Researcher: The target is a PPC domain-containing protein from Bilateria: MDVVSAKSSTTETYMIRLRPGQEIKTCLENLVEKNKLQAAFVMTAVGSVTKATLRFAHDAGSSTNRIHTFEEQMEIVSLVGTLNEEAHLHISLSDKDGKVIGGHVMGDLIVFTTCEVVIGNCAGLRVTRPFDASTGFPELACNKVDE

The starting design is a 91-residue minibinder: GLLPEVDYKNFRGADLHRLYERYKGDAELKAIDELQKKAARAYSMGTDKSAAEEDRLFAEVERRLKAWLNRNPDANALLMRIVRESARARQ

The two are predicted to dock like this:
């Protein structure tokens, strides 16, 4: 009850390569829509970007909004998240000095040379994000498709 | 426990929703609760286009909630209790 638990016995996988100039978040969202995936997630990603817009940890509605756009070549150290109903992604990027920055992906993840991504989908499950009164935010809920 | 009075940076949408549940007949509080839900979705969307909307909506929620609480002192005390209980539960 307290922990959302929905089991899938099958994970479908998609191996894709994104090309220079493509925006990673939008491409993944399009893949989910085109293939009608209902419980998709990022298994792994490797590559590089020329731009990223990230939100750092902060209180919602903070006037010192911690959204930053970085326009430089950076290596993708990690990209994690779920893709239903909308992409919810966190990324870690390293710059030319090897300094790592990361946060919630707001958008503008522009591929530099390549981004190789493996997407998993929990077959038979559906993810939604209903309002959760205990947190005050839309939070993940997961059910079997025929429920 | 942070608040001798509600610090609007520390109350959460869940706290506001609990307050609204107590005062469901109040039209202004209902509107404030709906604004908070809209702001929370803008926050969760996580795009640069939604960031200004998020900030605007949360500021409007804060402004209207302060005004409403000034007119409803019993509710202000209740909200302060709700916020304190939420803070303890997170520890």
């Amino acid at each position: 009850m307290d922990v959302v638990s929905a089991k899938s016995s099958t994970t479908e996988t998609y191996m894709i390569r994104l090309r220079p100039g493509q925006e990673i978040k939008t491409c993944l969202e399009n893949l989910v829509e085109k293939n009608k995936l209902q419980a998709a997630f990022v298994m792994t990603a490797v590559g590089s970007v020329t731009k990223a817009t990230l939100r750092f940890a902060h209180d919602a509605g903070s006037s010192t909004n911690r959204i930053h756009t970085f326009e430089e070549q950076m290596e993708i150290v990690s990209l994690v998240g779920t893709l239903n109903e909308e992409a919810h992604l966190h990324i870690s990027l390293s710059d030319k000095d090897g300094k790592v920055i990361g946060g919630h992906v707001m958008g503008d993840l522009i591929v530099f040379t390549t981004c190789e991504v493996v997407i998993g989908n929990c077959a038979g499950l559906r993810v939604t994000r209903p309002f959760d009164a205990s947190t005050g935010f839309p939070e993940l809920a997961c059910n079997k498709v025929d429920e | 426990g942070l608040l001798p009075e509600v610090d609007y940076k520390n109350f959460r949408g869940a706290d506001l929703h609990r307050l609204y549940e107590r005062y469901k007949g109040d039209a202004e509080l209902k509107a404030i609760d709906e604004l908070q839900k809209k702001a929370a979705r803008a926050y969760s969307m996580g795009t640069d286009k939604s960031a200004a909307e998020e900030d605007r909506l949360f500021a409007e929620v804060e402004r209207r909630l302060k005004a409403w609480l000034n007119r409803n002192p019993d509710a202000n005390a209740l909200l302060m209790r709700i916020v304190r209980e939420s803070a303890r539960a997170r520890q």

What does the site look like?

Modeller: Target strands carry R55, I67, H104 and M106, and a helix supplies K25. Loops contribute H58 to N65, E86, and R129 to P138, a stretch containing the aromatic F131 and F137. All structures and binding outcomes here are computed predictions, not measurements.

Researcher: The starting design has no reliable pose, so its helix 3 residues Q36 and A40 have no assignable contacts. Would Q36D/A40V be expected to raise or lower binding?

Modeller: Lower it, most likely. The binder still finds no clear placement, so contacts cannot explain why.

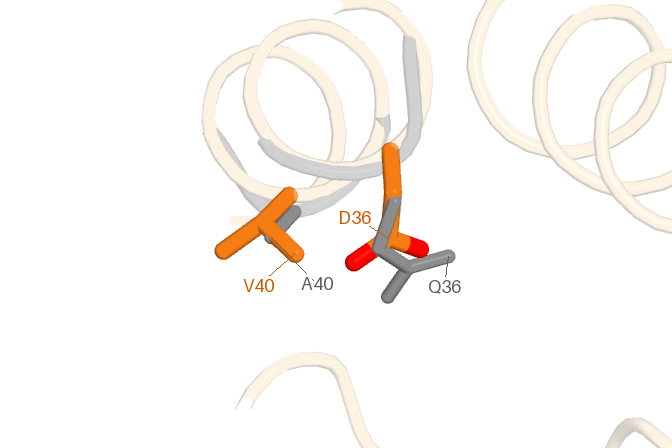
Q36D/A40V with the old binder laid onto the new pose, old side chains gray and new ones orange; target residues, blue in close-ups, are too distant to appear. Only one of the repeated predictions is pictured each time, with dashes for its possible hydrogen bonds; the text follows the consensus of the predictions, so the two can differ.

Researcher: D33, also in helix 3, has no assignable partner either. How does D33Y affect recognition?

Modeller: Predicted recognition improves greatly, and this becomes the current lead. A defined pose appears, with Y33 grazing target F131 and A133. An aromatic ring may suit that nonpolar patch better than a carboxylate, though such light contact hardly explains so large a gain.

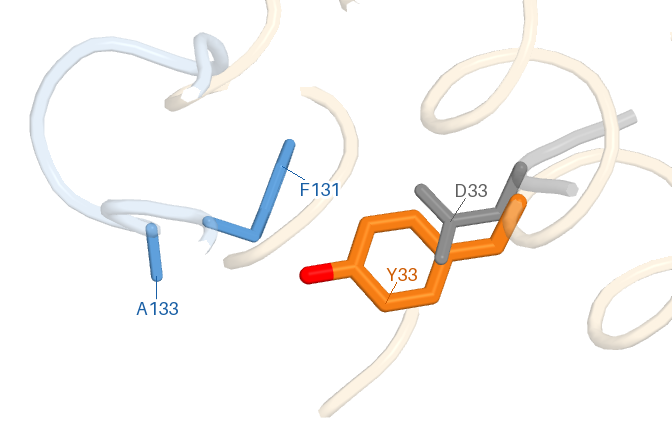
D33Y with target F131 and A133.

Researcher: E54 in binder helix 4 hydrogen-bonds to the backbone of target G61. Is E54Q expected to enhance or reduce affinity?

Modeller: Neither is expected, so E54 stays. Q54 only brushes target R55, I67 and M106, and binder F58 leaves G61. New contacts from binder M45, G46 and A51 to target R129, K25 and I67, respectively, may compensate.

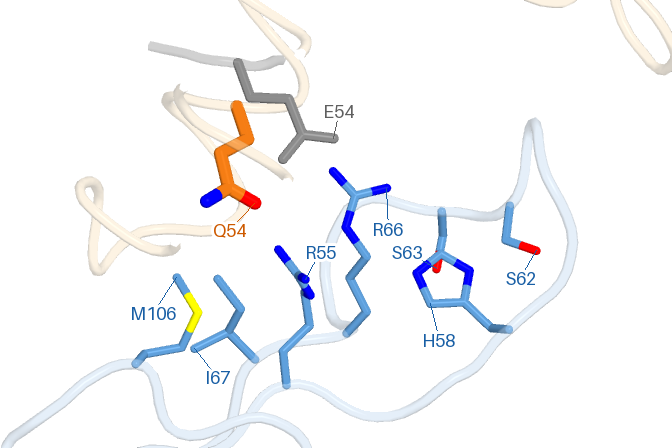
E54Q with target residues including R55, I67 and M106.

Researcher: Binder H17, in helix 2, rests against target A133, while A52 in helix 4 has no lasting contact. Does H17M/A52D bring stronger binding than the current lead?

Modeller: No, predicted binding weakens, and the pose becomes uncertain. Losing the histidine's fit or adding a negative charge could be responsible.

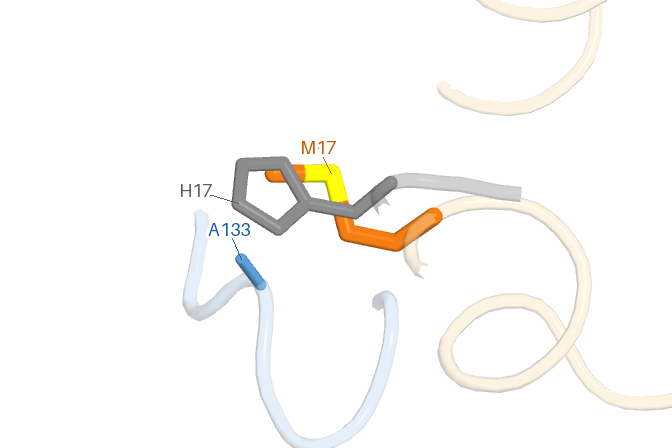
H17M with target A133.

Researcher: Binder A40 sits against target F137, and D55 in helix 4 skims target G61 and S62. Is A40Y/D55N better, worse or the same?

Modeller: Far worse in the prediction, with no settled pose. Tyrosine may be too bulky for the space alanine fills, although D55N could contribute.

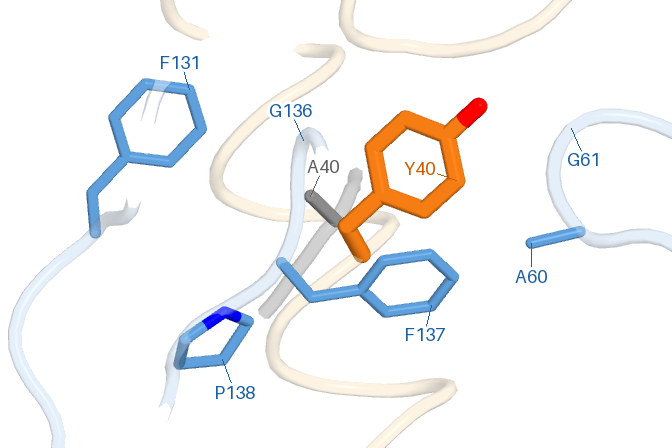
A40Y with target residues including F131, F137 and P138.

Researcher: In binder helix 4, D48 lies near the similarly charged target D108. Neither E62 in that helix nor Q36 holds a steady contact. If we make Q36F/D48V/E62K, do we lose affinity?

Modeller: Yes, predicted affinity falls. F36 meets target F131, V48 grazes target M106, and binder M45 and A51 gain packing. With a likely repulsion also removed, the contacts leave this loss unexplained.

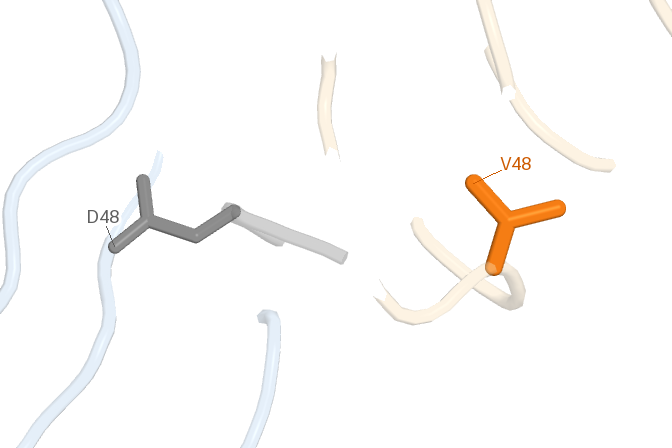
D48V with the old binder laid onto the new pose and no target residue near enough to draw.

Researcher: Would A40G alone, at the alanine against target F137, raise or lower binding?

Modeller: It is predicted to lower it sharply, and no reliable pose remains. Glycine removes the methyl group and makes a helix more flexible, so both packing and helix stability may suffer.

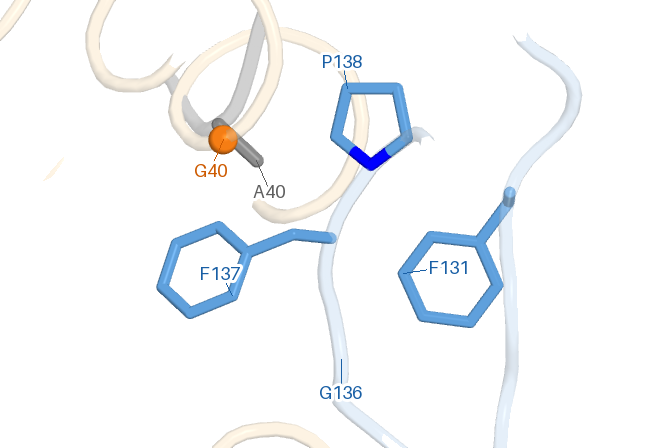
A40G with target F131, G136, F137 and P138.

Researcher: Binder Y33 brushes target F131 and A133, while A52 has no stable partner. Y43, in helix 3, makes a backbone hydrogen bond to target R55 and lies against H58, A60 and F137. What does Y33F/Y43R/A52R do to recognition?

Modeller: Modelled recognition suffers badly, and the placement becomes unclear. Y43's ring spans two target loops, which a flexible, charged arginine may do poorly, but the three replacements cannot be separated.

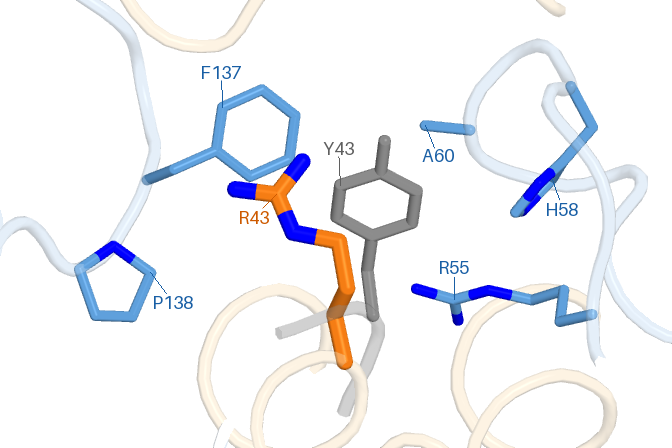
Y43R laid onto the earlier design's pose, with target R55, H58, A60, F137 and P138.

Researcher: Binder G13 in helix 2 lightly touches target G136, A51 in helix 4 skims target I67 and M106, and E54 bonds to target G61. Should G13Y/A51G/E54F enhance or reduce affinity?

Modeller: It is expected to reduce it. The pose shifts, with Y13 against target G136 and F137, F54 against S63 and N65, and G51 grazing N65 and I67. Binder K49 gains a salt bridge to target D108, but binder Y43 and F58 lose their contacts with target A60 and G61. The new rings may displace the binder more than they anchor it.

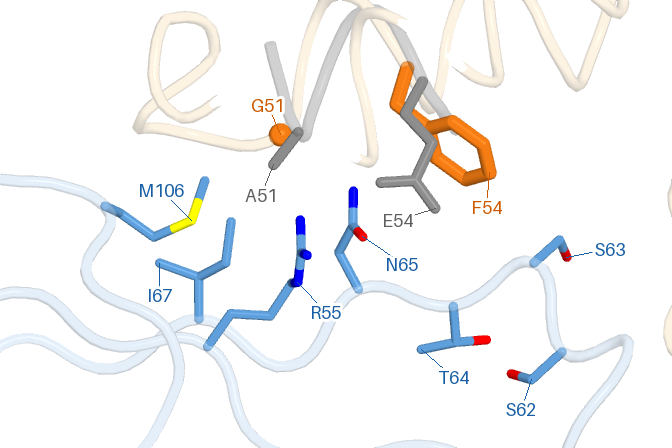
A51G/E54F with target residues including S63, N65 and I67.

Researcher: Binder A14 in helix 2 contacts target S134, K37 in helix 3 leans on target F131, and loop residue G46 makes a backbone hydrogen bond to target H104. Does A14V/K37M/G46F strengthen binding?

Modeller: No, computed binding weakens greatly, leaving no dependable pose. Phenylalanine might crowd or distort the binder's loop, though either other replacement could matter.

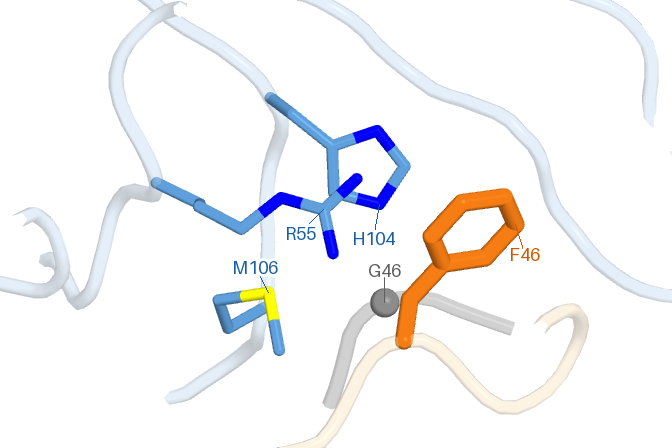
G46F with target R55, H104 and M106.

Researcher: With binder A40 against target F137 and E54 bonded to target G61, is A40M/E54D better, worse or the same?

Modeller: Far worse, by prediction, and the binder has no clear placement. Methionine may overfill position 40, while the shorter aspartate may fail to reach G61.

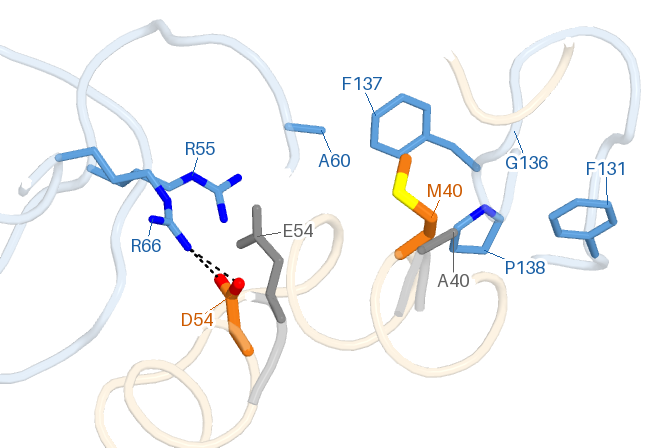
A40M/E54D with target residues including R55, A60 and F137.

Researcher: F58 in binder helix 4 rests on target A60 and G61. Do we lose affinity with F58I?

Modeller: Yes, modelled affinity falls. I58 keeps only the G61 contact. A broad ring probably covers this target loop better than a branched side chain.

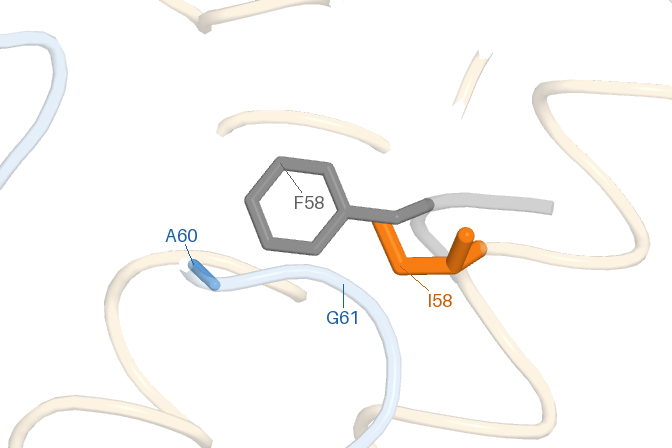
F58I with target A60 and G61.

Researcher: R41 in binder helix 3 forms a salt bridge with target E86 and lies against P138, while binder A52 has no regular partner. Would R41E/A52P raise or lower binding?

Modeller: Lower it, the prediction says. E41 loses the bridge and only skims P138, and P52 makes no lasting contact. Charge reversal near E86 and a proline disturbing helix 4 are both plausible causes.

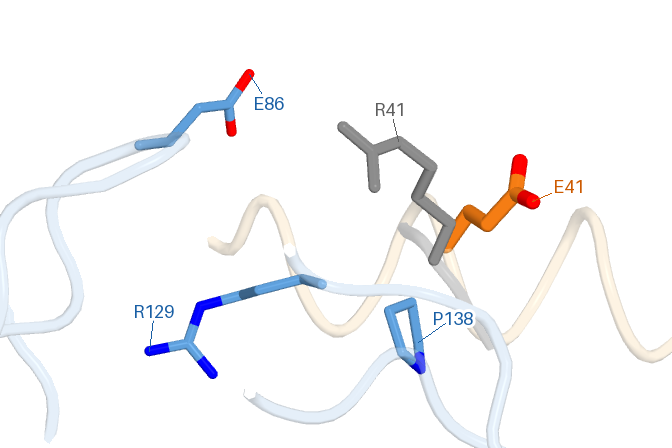
R41E with target E86, R129 and P138.

Researcher: Binder D48 still sits near target D108. How does D48N affect recognition?

Modeller: Predicted recognition is essentially the same, so the current lead stands. N48 hydrogen-bonds to D108, while binder F58 loses target G61. These effects may cancel, or the repulsion may cost little.

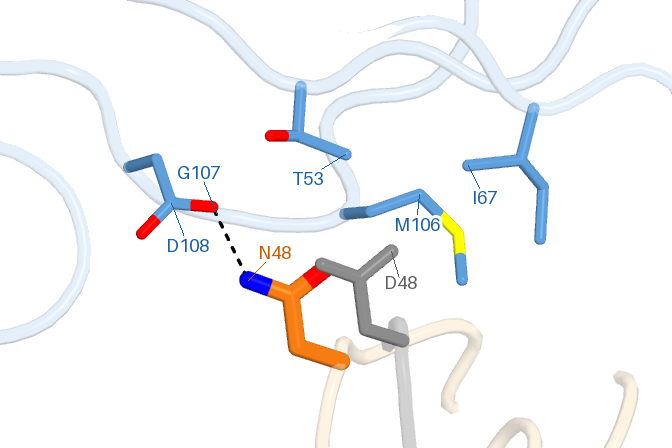
D48N with target residues including M106 and D108.

Researcher: Binder G46 bonds through its backbone to target H104, and E54 bonds to target G61. Is G46S/E54S expected to enhance or reduce affinity?

Modeller: It is expected to enhance it, and both replacements join D33Y in the current lead. S46 hydrogen-bonds to target H104, makes a backbone bond to K25 and nestles against M106. Binder S54 and A51 hydrogen-bond to target N65, which Y43 now touches too. Small hydroxyl side chains seem to suit these polar partners, outweighing lost contacts with target A60 and G61, but neither serine can be credited alone.

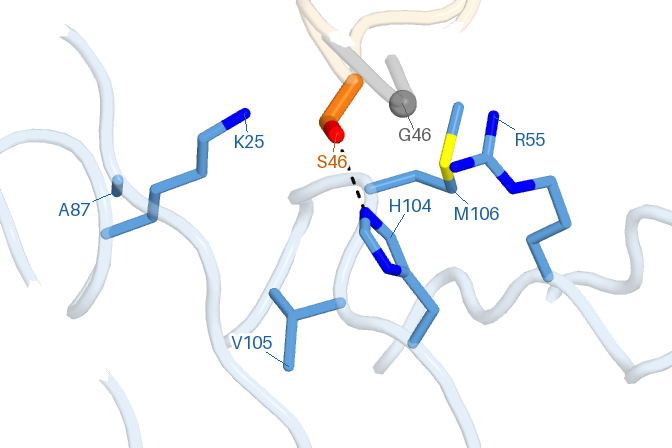
G46S with target residues including K25, H104 and M106.

Researcher: Binder A14 lies against target S134. Does A14Y bring stronger binding than the current lead?

Modeller: No, predicted binding weakens. Y14 still contacts S134 and binder Y43 gains a hydrogen bond to target H58, but S54 loses its bond to target N65. The added bulk may nudge the binder out of register.

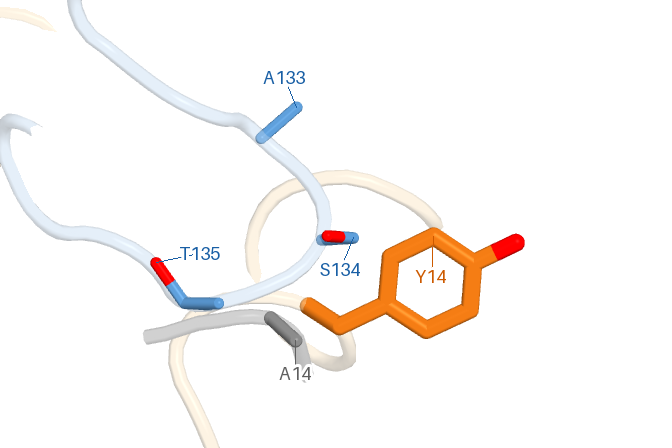
A14Y with target A133, S134 and T135.

Researcher: Binder H17 rests on target A133. Is H17S better, worse or the same?

Modeller: Worse, as modelled. S17 keeps that contact and hydrogen-bonds to A133's backbone, and binder Y43 bonds to target H58, but R41 loses its salt bridge to target E86. Histidine's larger surface may seat helix 2 better, though the contacts do not settle it.

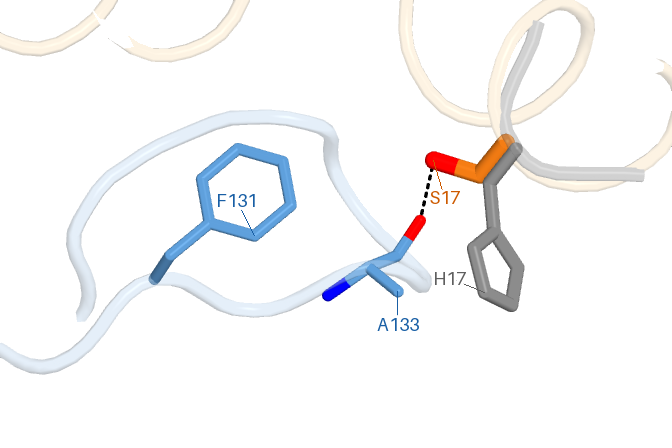
H17S with target F131 and A133.

Researcher: M45 in binder helix 3 grazes target K25, D48 is near target D108, and E62 has no steady partner. If we make M45N/D48V/E62R, do we lose affinity?

Modeller: No, we are predicted to gain it, and all three carry forward. N45 brushes target K25 and E86, V48 brushes T53 and M106, and R62 stays unengaged. Binder R41 loses its bridge to E86, so that pairing appears dispensable. Removing negative charge may help, but D48N was neutral and D48V also appeared in a losing variant, so the cause remains unclear.

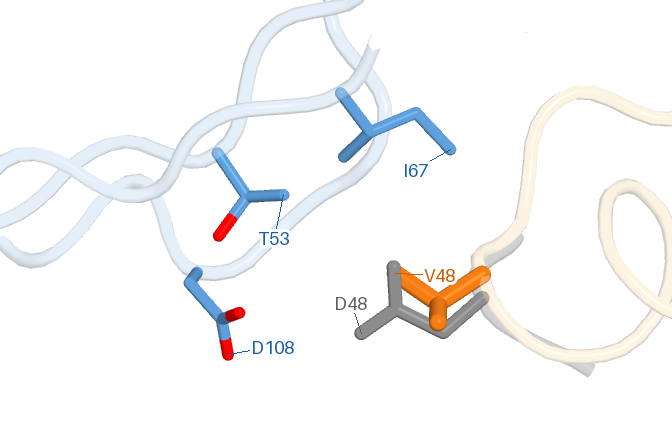
D48V with target T53, I67 and D108.

Researcher: Which design is best overall?

Modeller: D33Y/M45N/G46S/D48V/E54S/E62R, which has a well-defined modelled interface and is predicted to bind far better than the start: GLLPEVDYKNFRGADLHRLYERYKGDAELKAIYELQKKAARAYSNSTVKSAAESDRLFAEVRRRLKAWLNRNPDANALLMRIVRESARARQ

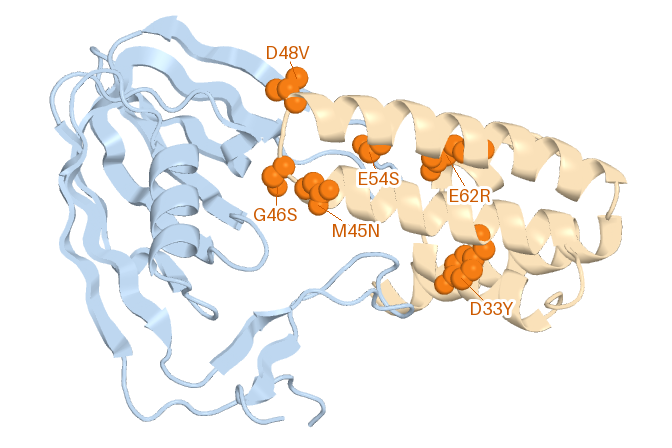
The whole final complex, with the target pale blue, the binder pale orange and side chains that differ from the start as orange spheres.

Researcher: What does this target want from a binder?

Modeller: The predictions favor close packing along the target's R129 to P138 loop, supplied by binder A14, H17, K37, A40, R41 and S44. Alanine suits position 40: glycine fares far worse, and every variant with something larger loses, though each carries another replacement. Tyrosine is strongly preferred to aspartate at 33, despite not being a main final contact.

Along the target's H58 to N65 loop, they favor aromatic rings at binder 43 and 58, with hydrogen bonds to N65 from binder S54, D55 and the A51 backbone. Serine at 46, favored together with S54, engages target K25 and H104.

They argue against bulk at binder 14, serine at 17 and, less certainly, an acid at 41, a large ring at 46 or proline at 52. Extra contacts alone are a poor guide, since several variants gain them and are still predicted to bind more weakly.